Varying an antibody Fv against a bacterial antitoxin

The target is an antitoxin Xre/MbcA/ParS-like toxin-binding domain-containing protein from Gammaproteobacteria.

Target sequence: MDIETWNKYVDCFRKEFDSCDFKDELINVCGGYDDVACAVFFHTRSNAIKWMNSKLPALENKIPRQEIDNGNIISVRKVILRMPC

Starting Fv, with its heavy chain (HC) and light chain (LC) each numbered sequentially: VH: EVQLVQSGAEVKKPGASVKVSCKASGYTPLFSVDHWVRQAPGQGLEWIGGINATRGVIKYRQKFQGRVTMTADTSTSTVYMELSSLRSEDTAVYYCARQEYDLFYGPFTEVLDVWGQGTLVTVSS VL: DVQVTQSPSSLSASVGDRVTITCRSSQSLVQDWGDKWLSWYLHKPGKAPQLLIYEASNRASGVPDRFSGSGSGTDFTLTISSLQPEDFATYYCMQGYEYPLTFGQGTKVEIK

Predicted complex (target, then binder):
């Protein structure tokens, strides 16, 4: 999936992200990627930081924050796209 | 174990509206999307739409857009489907069906694993 | 919209027979990560539909192992290895790859 399509997907959630009381902390946990933070908040709400730091079966039991740190942000975006709206 | 219990059968005249309820009983910490599916006499299953009440997301099949409204009351664990401007071809059994998922473990596949018992809606003059 | 088409529309069979129902999709139902978003349901008159198979090949909880699913891409199959009296019903496939969710037209399995 190209970045333009991802950005259009994320734009659907940007207004709702303004309601996040821990916005700056979540962006930091997402490696500075506010697009990931925005999408994760939409799906997980108060669980967003925990989700970013948990081993996920959909991510081969890897941790999203570590995958971003390792240069694998595309894999994290793909897992986010699998989540039900 | 969650169970979905729907409101009783309804008889309506053309042009009227019907509101069918679907109450979840039993405890689950899982997230869910509640769907509505109907079956007209002699026909197959037809998806109408779905609501993720926790996320505030609602999707309708295009042919019902403008005639269907889905709402939820989280305090009573109940979802509703209202269909307006009823026609004779809207005569069908209406089912609610639930997709449950865990934020961490999934599964995230669109699947309808829990079904209500069905509500017969008859539209006749 | 993604269309799914079942074959046959109906069949007659005896208890103990092996039954095969196919479902063909207008496009691939396989996600980039390998998940196959095709499910199978059993429906009897007067009862709610029942999930049998999810993700093409996984049996739902409580579903007997005589039911199996297979396939990938656009072609999927439900197999009942030895038909039992309680298996006479209408069977539906459903794609969950994209909205709207769409069902096959159904396959009615009748006693011979």
């Amino acid at each position: 999936m190209d970045i333009e399509t991802w950005n259009k997907y994320v734009d659907c959630f940007r207004k709702e992200f303004d309601s996040c009381d821990f916005k700056d902390e979540l962006i930091n946990v997402c490696g500075g990627y506010d697009d990931v933070a925005c999408a994760v908040f939409f799906h997980t709400r108060s669980n967003a930081i925990k989700w970013m730091n948990s081993k996920l079966p959909a991510l081969e039991n890897k941790i999203p924050r570590q995958e971003i740190d390792n240069g694998n942000i595309i894999s994290v975006r793909k897992v986010i796209l699998r989540m039900p709206c | 174990e969650v169970q979905l219990v729907q409101s009783g059968a309804e008889v309506k005249k053309p042009g009227a509206s019907v509101k069918v309820s679907c109450k979840a009983s039993g405890y689950t910490p899982l997230f869910s999307v509640d769907h509505w599916v109907r079956q007209a006499p002699g026909q197959g299953l037809e998806w109408i739409g779905g609501i993720n009440a926790t996320r505030g997301v609602i999707k309708y099949r295009q042919k019902f857009q403008g005639r269907v409204t889905m709402t939820a009351d989280t305090s009573t664990s109940t979802v509703y489907m209202e269909l307006s401007s009823l026609r004779s071809e809207d005569t069908a059994v209406y089912y609610c069906a639930r997709q449950e998922y865990d934020l961490f473990y999934g599964p995230f596949t669109e699947v309808l694993d829990v079904w209500g018992q069905g509500t017969l809606v008859t539209v006749s003059s | 919209d993604v269309q799914v088409t079942q074959s046959p529309s109906s069949l007659s069979a005896s208890v103990g027979d092996r039954v095969t129902i196919t479902c063909r999709s207008s496009q691939s139902l396989v996600q980039d990560w390998g998940d196959k978003w095709l499910s199978w349901y059993l429906h009897k008159p007067g009862k709610a539909p029942q999930l049998l198979i999810y993700e093409a090949s996984n049996r739902a909880s409580g579903v007997p192992d005589r039911f199996s699913g297979s396939g990938s891409g656009t072609d999927f199959t439900l197999t009942i290895s030895s038909l039992q009296p309680e298996d006479f019903a209408t069977y539906y496939c459903m794609q969950g790859y994209e909205y709207p969710l769409t069902f096959g037209q159904g396959t009615k399995v009748e006693i011979k």

Every structure and binding outcome here comes from prediction, not measurement.

What does HC Arg55→Lys do in CDR-H2, where arginine lies against target Phe42 and His43 and hydrogen-bonds to the latter's backbone? Predicted binding is improved, and the variant becomes the running best. Lysine keeps both neighbours, reaches target Cys85, and hydrogen-bonds to His43 and the Pro84 backbone. Its smaller charged tip may fit better beside the target's C-terminus.

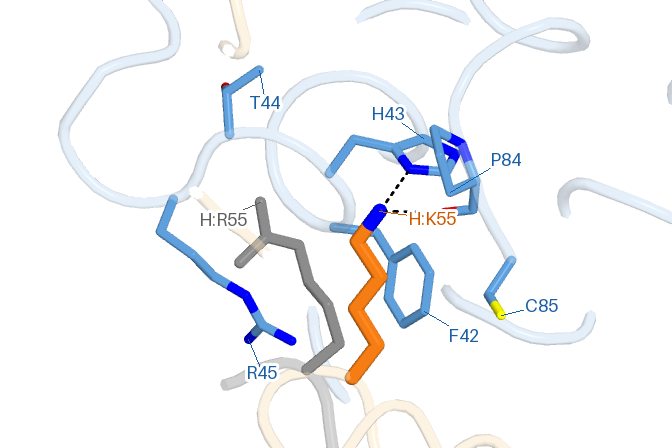
HC Arg55→Lys, with the old side chain gray, the new one orange, and target residues including Phe42, His43, Pro84 and Cys85 blue. These views use one predicted model apiece and draw its polar contacts as dashes; some don't hold up in repeat predictions, and the text doesn't count them.

In CDR-H3, HC Tyr105 rests on target Pro57, so how does HC Tyr105→Phe fare? It scores far below the running best, and the complex cannot be modelled reliably. The hydroxyl appears to matter, though the proline contact does not explain why.

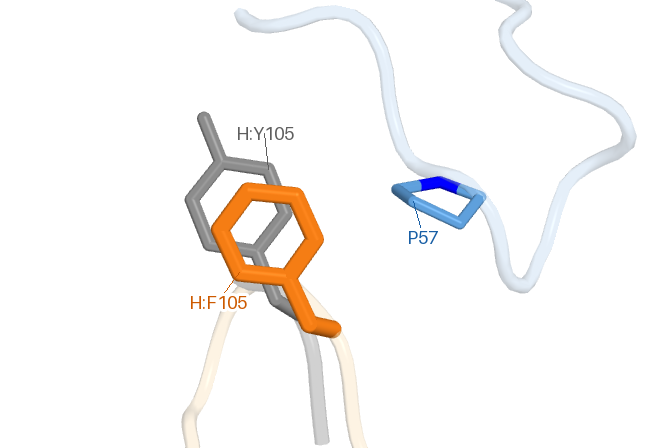
HC Tyr105→Phe beside target Pro57.

What about HC Phe31→His, at a CDR-H1 position with no consistent target contact? The calculation strongly disfavors it and settles on no dependable arrangement. No lost contact accounts for this, but the site may prefer a nonpolar side chain.

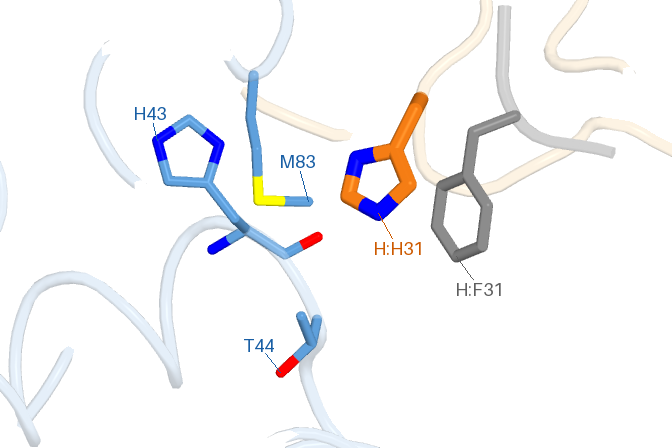
HC Phe31→His, overlaid on the earlier pose, near target His43, Thr44 and Met83.

HC Phe104 nestles among target Lys50, Trp51, Ser54 and Leu56, so what follows from HC Phe104→Asp? Predicted binding is greatly reduced, and the binder's placement becomes uncertain. Even with a lysine nearby, a small carboxylate is probably a poor substitute for a ring covering nonpolar surface.

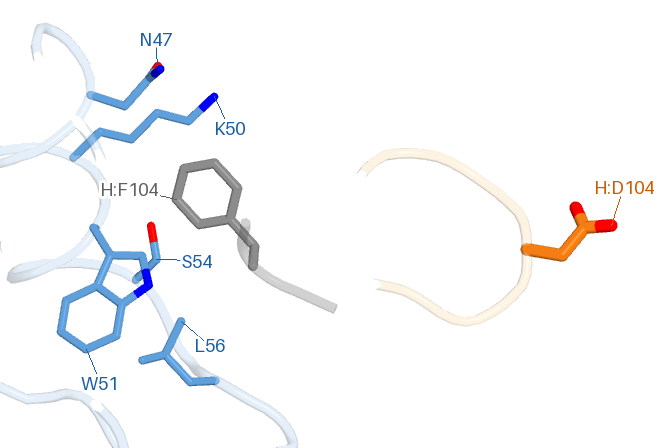
HC Phe104→Asp, overlaid on the earlier pose, among target Lys50, Trp51, Ser54 and Leu56.

How does HC Asn52→Val/Phe108→Met perform, given that the asparagine touches target Cys85 and the phenylalanine covers target Arg82, Met83 and Pro84? The pair underperforms badly in silico and yields no trustworthy structure. Either change could disturb the fit around the target's tail, and this round cannot separate them.

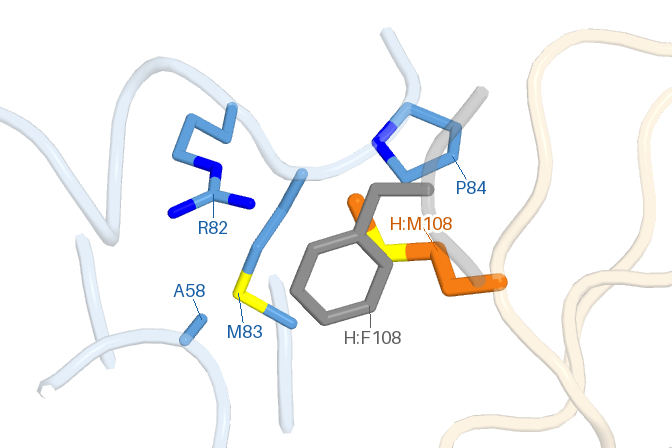
HC Phe108→Met, overlaid on the earlier pose, near target Arg82, Met83 and Pro84.

HC Leu103 meets target Thr44 and Asn47 while its backbone hydrogen-bonds to target Trp51, so what does HC Leu103→Ser bring? It scores below the running best, with no well-defined binding geometry. Small, polar serine probably cannot supply leucine's packing.

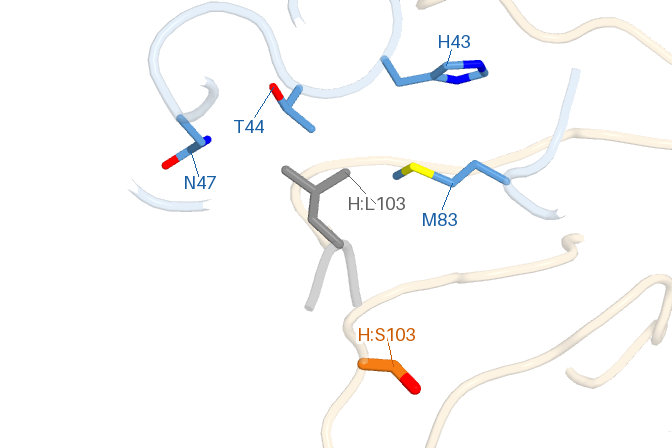
HC Leu103→Ser, overlaid on the earlier pose, near target Thr44, Asn47 and Met83.

What happens with HC Asn52→Val alone, replacing a neighbour of target Cys85? The modelled interface deteriorates. Valine makes no lasting contact, although HC Phe31 now meets target Thr44. A polar amide seems better suited to the target's terminal residue, and the steeper fall of the earlier pair suggests that HC Met108 added a cost there.

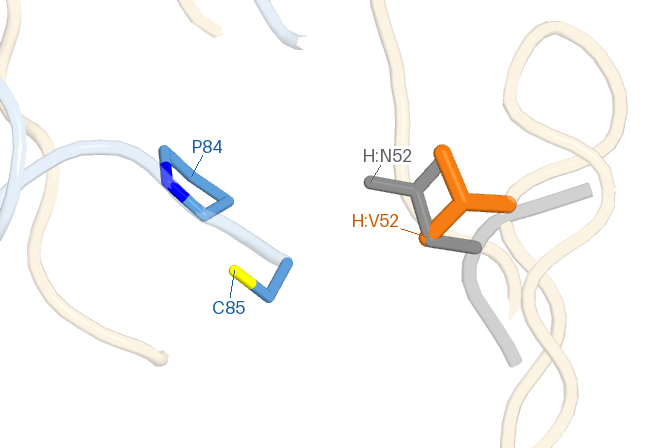
HC Asn52→Val beside target Pro84 and Cys85.

Does HC Tyr101→Phe make a difference where the tyrosine leans on target Pro84? Predicted binding is sharply reduced, and no reliable docking emerges. This hydroxyl may support the shape of CDR-H3, but the target contacts offer no explanation.

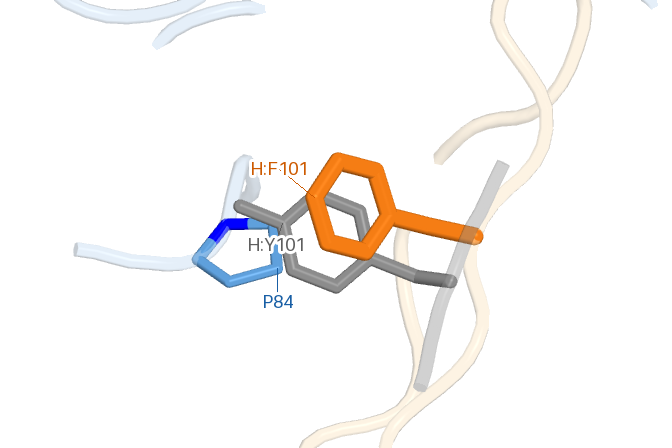
HC Tyr101→Phe beside target Pro84.

What comes of HC Leu103→Ala/Tyr105→Arg, replacing the leucine against target Thr44 and Asn47 and the tyrosine on target Pro57? The pair is disfavored by the calculation. Alanine keeps the backbone bond to target Trp51 but trades leucine's side-chain partners for Met83, while arginine only grazes Pro57 and Ala58. HC Phe31 and HC Phe104 pick up target Thr44 and Asn47 respectively, apparently without making up for the lost packing.

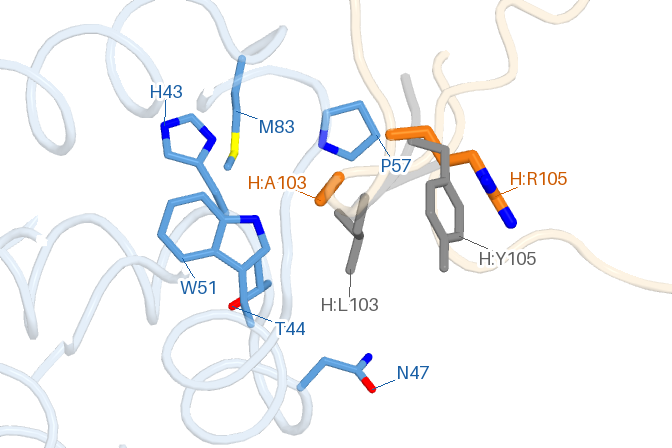
HC Leu103→Ala/Tyr105→Arg with target Thr44, Asn47, Trp51, Pro57 and Met83.

How does HC Leu103→Ile compare at that same spot beside target Thr44 and Asn47? It outperforms the running best in silico and is carried forward with HC Lys55. Isoleucine retains leucine's contacts, including the backbone bond to target Trp51, and the HC Lys55 backbone gains a hydrogen bond to target Arg45. Branching nearer the backbone may steady the loop while preserving nonpolar bulk.

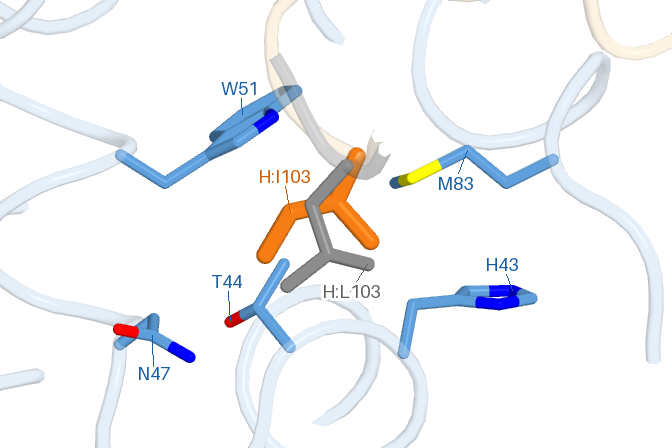
HC Leu103→Ile with target Thr44, Asn47, Trp51 and Met83.

With HC Thr54 skimming target Arg45 and HC Phe108 covering target Arg82, Met83 and Pro84, what does HC Thr54→Gln/Phe108→Tyr do? Predicted binding is essentially unchanged, and neither change is kept. Both new residues repeat the old contacts, and HC Phe104 adds target Asn47. The new polar groups seem to find no useful partner.

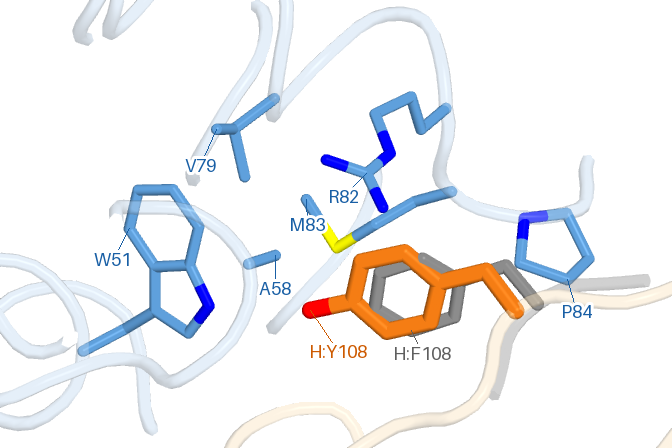
HC Phe108→Tyr near target Arg82, Met83 and Pro84.

What is the effect of LC Trp33→Tyr in CDR-L1, where tryptophan lies against target Arg82? It scores about level with the running best and is not adopted. Tyrosine instead touches target Glu60 and hydrogen-bonds to Ser75. LC Asp32 gains a salt bridge to target Lys78 and HC Phe108 reaches target Ala58, but HC Lys55 loses its bond to target Arg45. The gains and losses plausibly cancel.

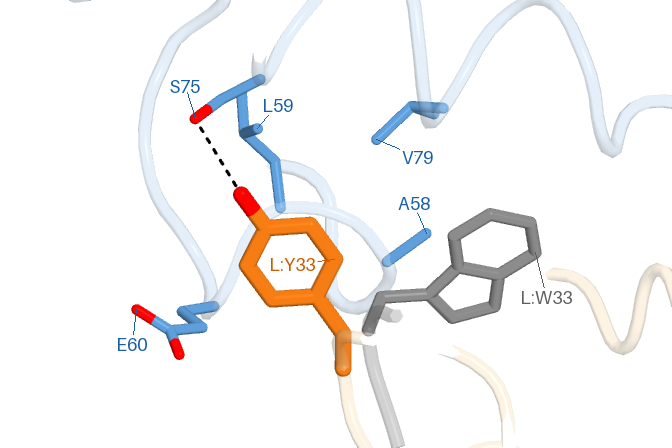
LC Trp33→Tyr, with the old binder overlaid on the new pose, near target Glu60 and Ser75.

HC Lys55 now engages target Phe42, His43, Arg45, Pro84 and Cys85, and HC Val57 shares Phe42 and Cys85, so how does HC Lys55→Tyr/Val57→Leu fare? The modelled interface deteriorates severely, leaving the binder without a credible placement. The larger side chains may crowd this corner, though neither can be blamed individually.

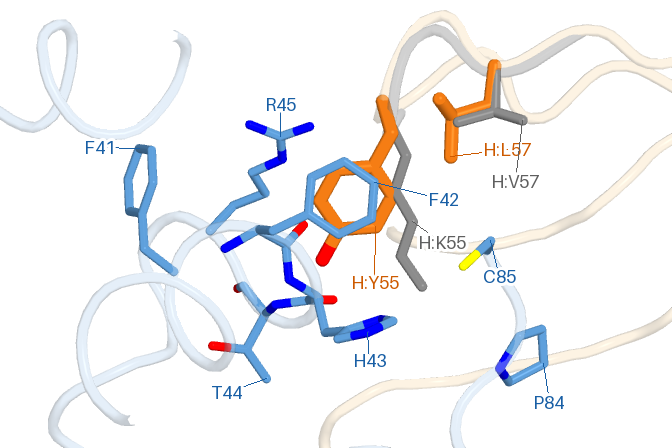
HC Lys55→Tyr/Val57→Leu, overlaid on the earlier pose, near target Phe42, His43, Pro84 and Cys85.

In the running best, HC Phe31 touches target Thr44, so what does HC Phe31→Tyr produce? Predicted binding is reduced, even though tyrosine hydrogen-bonds to target Asn47 and the Thr44 backbone. The bond between HC Lys55 and target Arg45 disappears, and the new bonds may not repay the cost of taking a hydroxyl out of water.

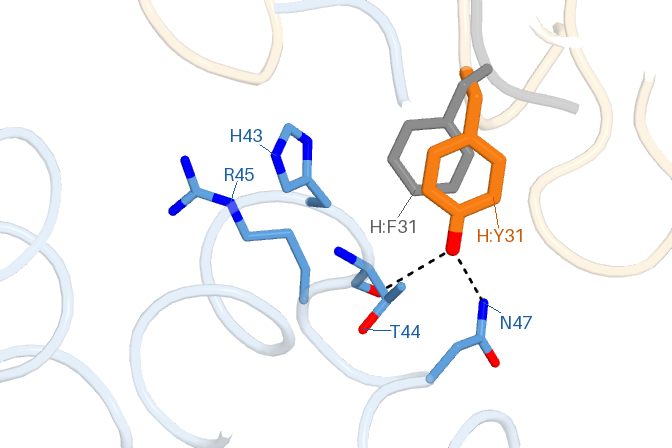
HC Phe31→Tyr with target Thr44, Arg45 and Asn47.

What about HC Val33→Ile/Phe108→Trp, where the valine brushes target Cys85 and the phenylalanine sits on target Arg82, Met83 and Pro84? The pair is favored by the calculation, and both changes join the running best. Tryptophan holds the old contacts and extends to target Ala58 and Val79, while isoleucine only skirts Pro84 and Cys85. HC Ile103 gains target Met83, and HC Lys55 gives up its bond to target Arg45. Broader nonpolar coverage is a plausible reason, although neither change is tested alone.

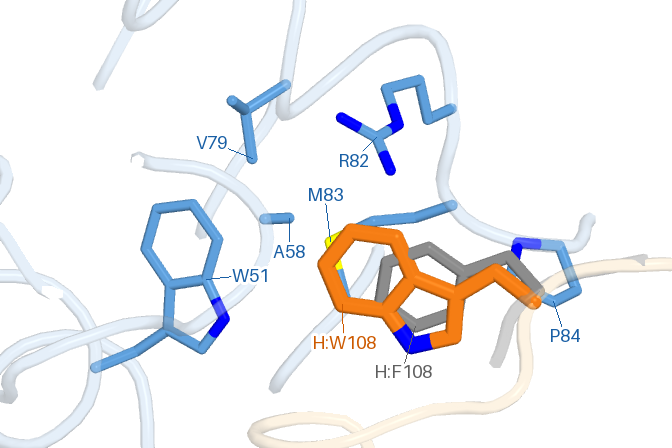
HC Phe108→Trp among target Ala58, Val79, Arg82, Met83 and Pro84.

With HC Ile33 at the edge of target Pro84 and Cys85, and HC Phe104 against target Lys50, Trp51 and Ser54, where does HC Ile33→Trp/Phe104→Tyr land? It scores far below the running best. Tyrosine keeps the same neighbours and LC Trp33 gains target Leu81. HC Trp33 now presses on target Cys85, which loses its contacts with HC Asn52 and HC Lys55, including the asparagine's hydrogen bond. The bulky indole may displace them, though the added hydroxyl could also contribute.

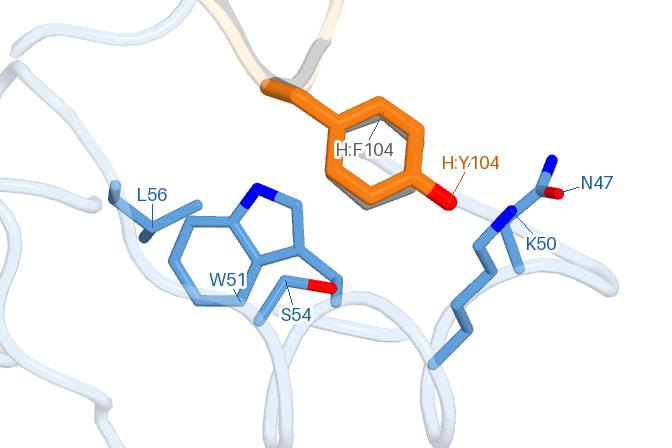
HC Phe104→Tyr near target Lys50, Trp51 and Ser54.

What results from HC Phe31→Val/Lys55→Thr, given that the phenylalanine touches target Thr44 and the lysine engages target Phe42, His43, Pro84 and Cys85? The pair scores above the running best and is kept. Valine has no persistent contact. Threonine lets go of target His43 and Pro84, stays against Phe42 and hydrogen-bonds to the Cys85 backbone. The backbones of HC Thr54 and HC Thr55 both bond to target Arg45, and HC Phe104 regains target Leu56, while LC Asp35 loses its salt bridge with target Arg82. Smaller side chains may let CDR-H2 settle closer, but the credit belongs to the pair.

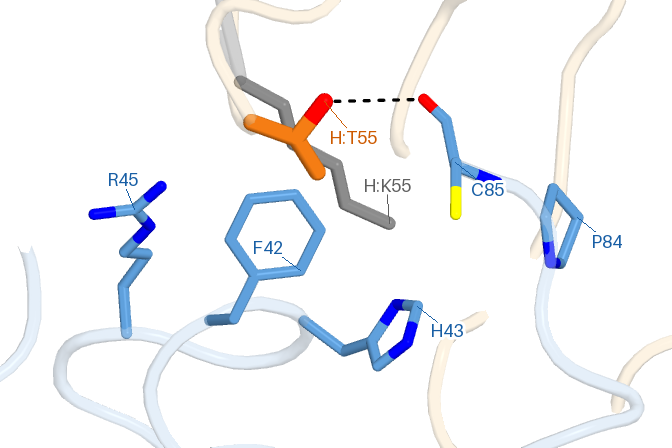
HC Lys55→Thr with target Phe42, His43, Arg45, Pro84 and Cys85.

This variant is the best overall. It carries HC Phe31→Val/Val33→Ile/Arg55→Thr/Leu103→Ile/Phe108→Trp with an unchanged LC, has a confidently modelled interface, and far outperforms the start in silico.

Its sequence is: VH: EVQLVQSGAEVKKPGASVKVSCKASGYTPLVSIDHWVRQAPGQGLEWIGGINATTGVIKYRQKFQGRVTMTADTSTSTVYMELSSLRSEDTAVYYCARQEYDIFYGPWTEVLDVWGQGTLVTVSS VL: DVQVTQSPSSLSASVGDRVTITCRSSQSLVQDWGDKWLSWYLHKPGKAPQLLIYEASNRASGVPDRFSGSGSGTDFTLTISSLQPEDFATYYCMQGYEYPLTFGQGTKVEIK

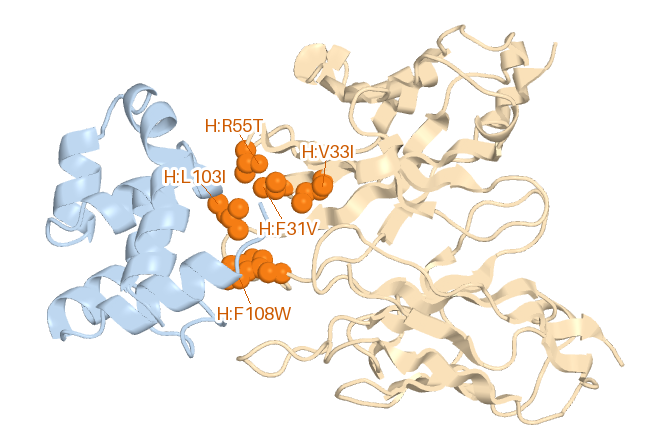
The whole final complex, with the target pale blue, the binder pale orange and side chains that differ from the start as orange spheres.

Against this target, the predictions favor a CDR-H3 rich in nonpolar and aromatic side chains. HC Ile103 suits target Thr44, Asn47 and Met83, HC Phe104 covers the patch around target Trp51, and an aromatic at HC 108, tryptophan in the best design, lies across target Arg82 to Pro84. HC Tyr101 and HC Tyr105 rest on target prolines, and both are strongly preferred with their hydroxyls.

Around target Phe42, Arg45 and the terminal Cys85, the predictions favor a compact CDR-H2, with HC Asn52 and HC Thr55 supplying hydrogen bonds and HC Val57 a small nonpolar surface. Modest nonpolar residues serve at HC 31 and HC 33, while LC 33 accepts tryptophan or tyrosine. The calculations advise against small residues at HC 103, aspartate at HC 104, valine at HC 52 and polar rings at HC 31. On the less direct evidence of paired changes, they also disfavor methionine at HC 108 and bulky rings at HC 33 or HC 55, beside the target's C-terminus.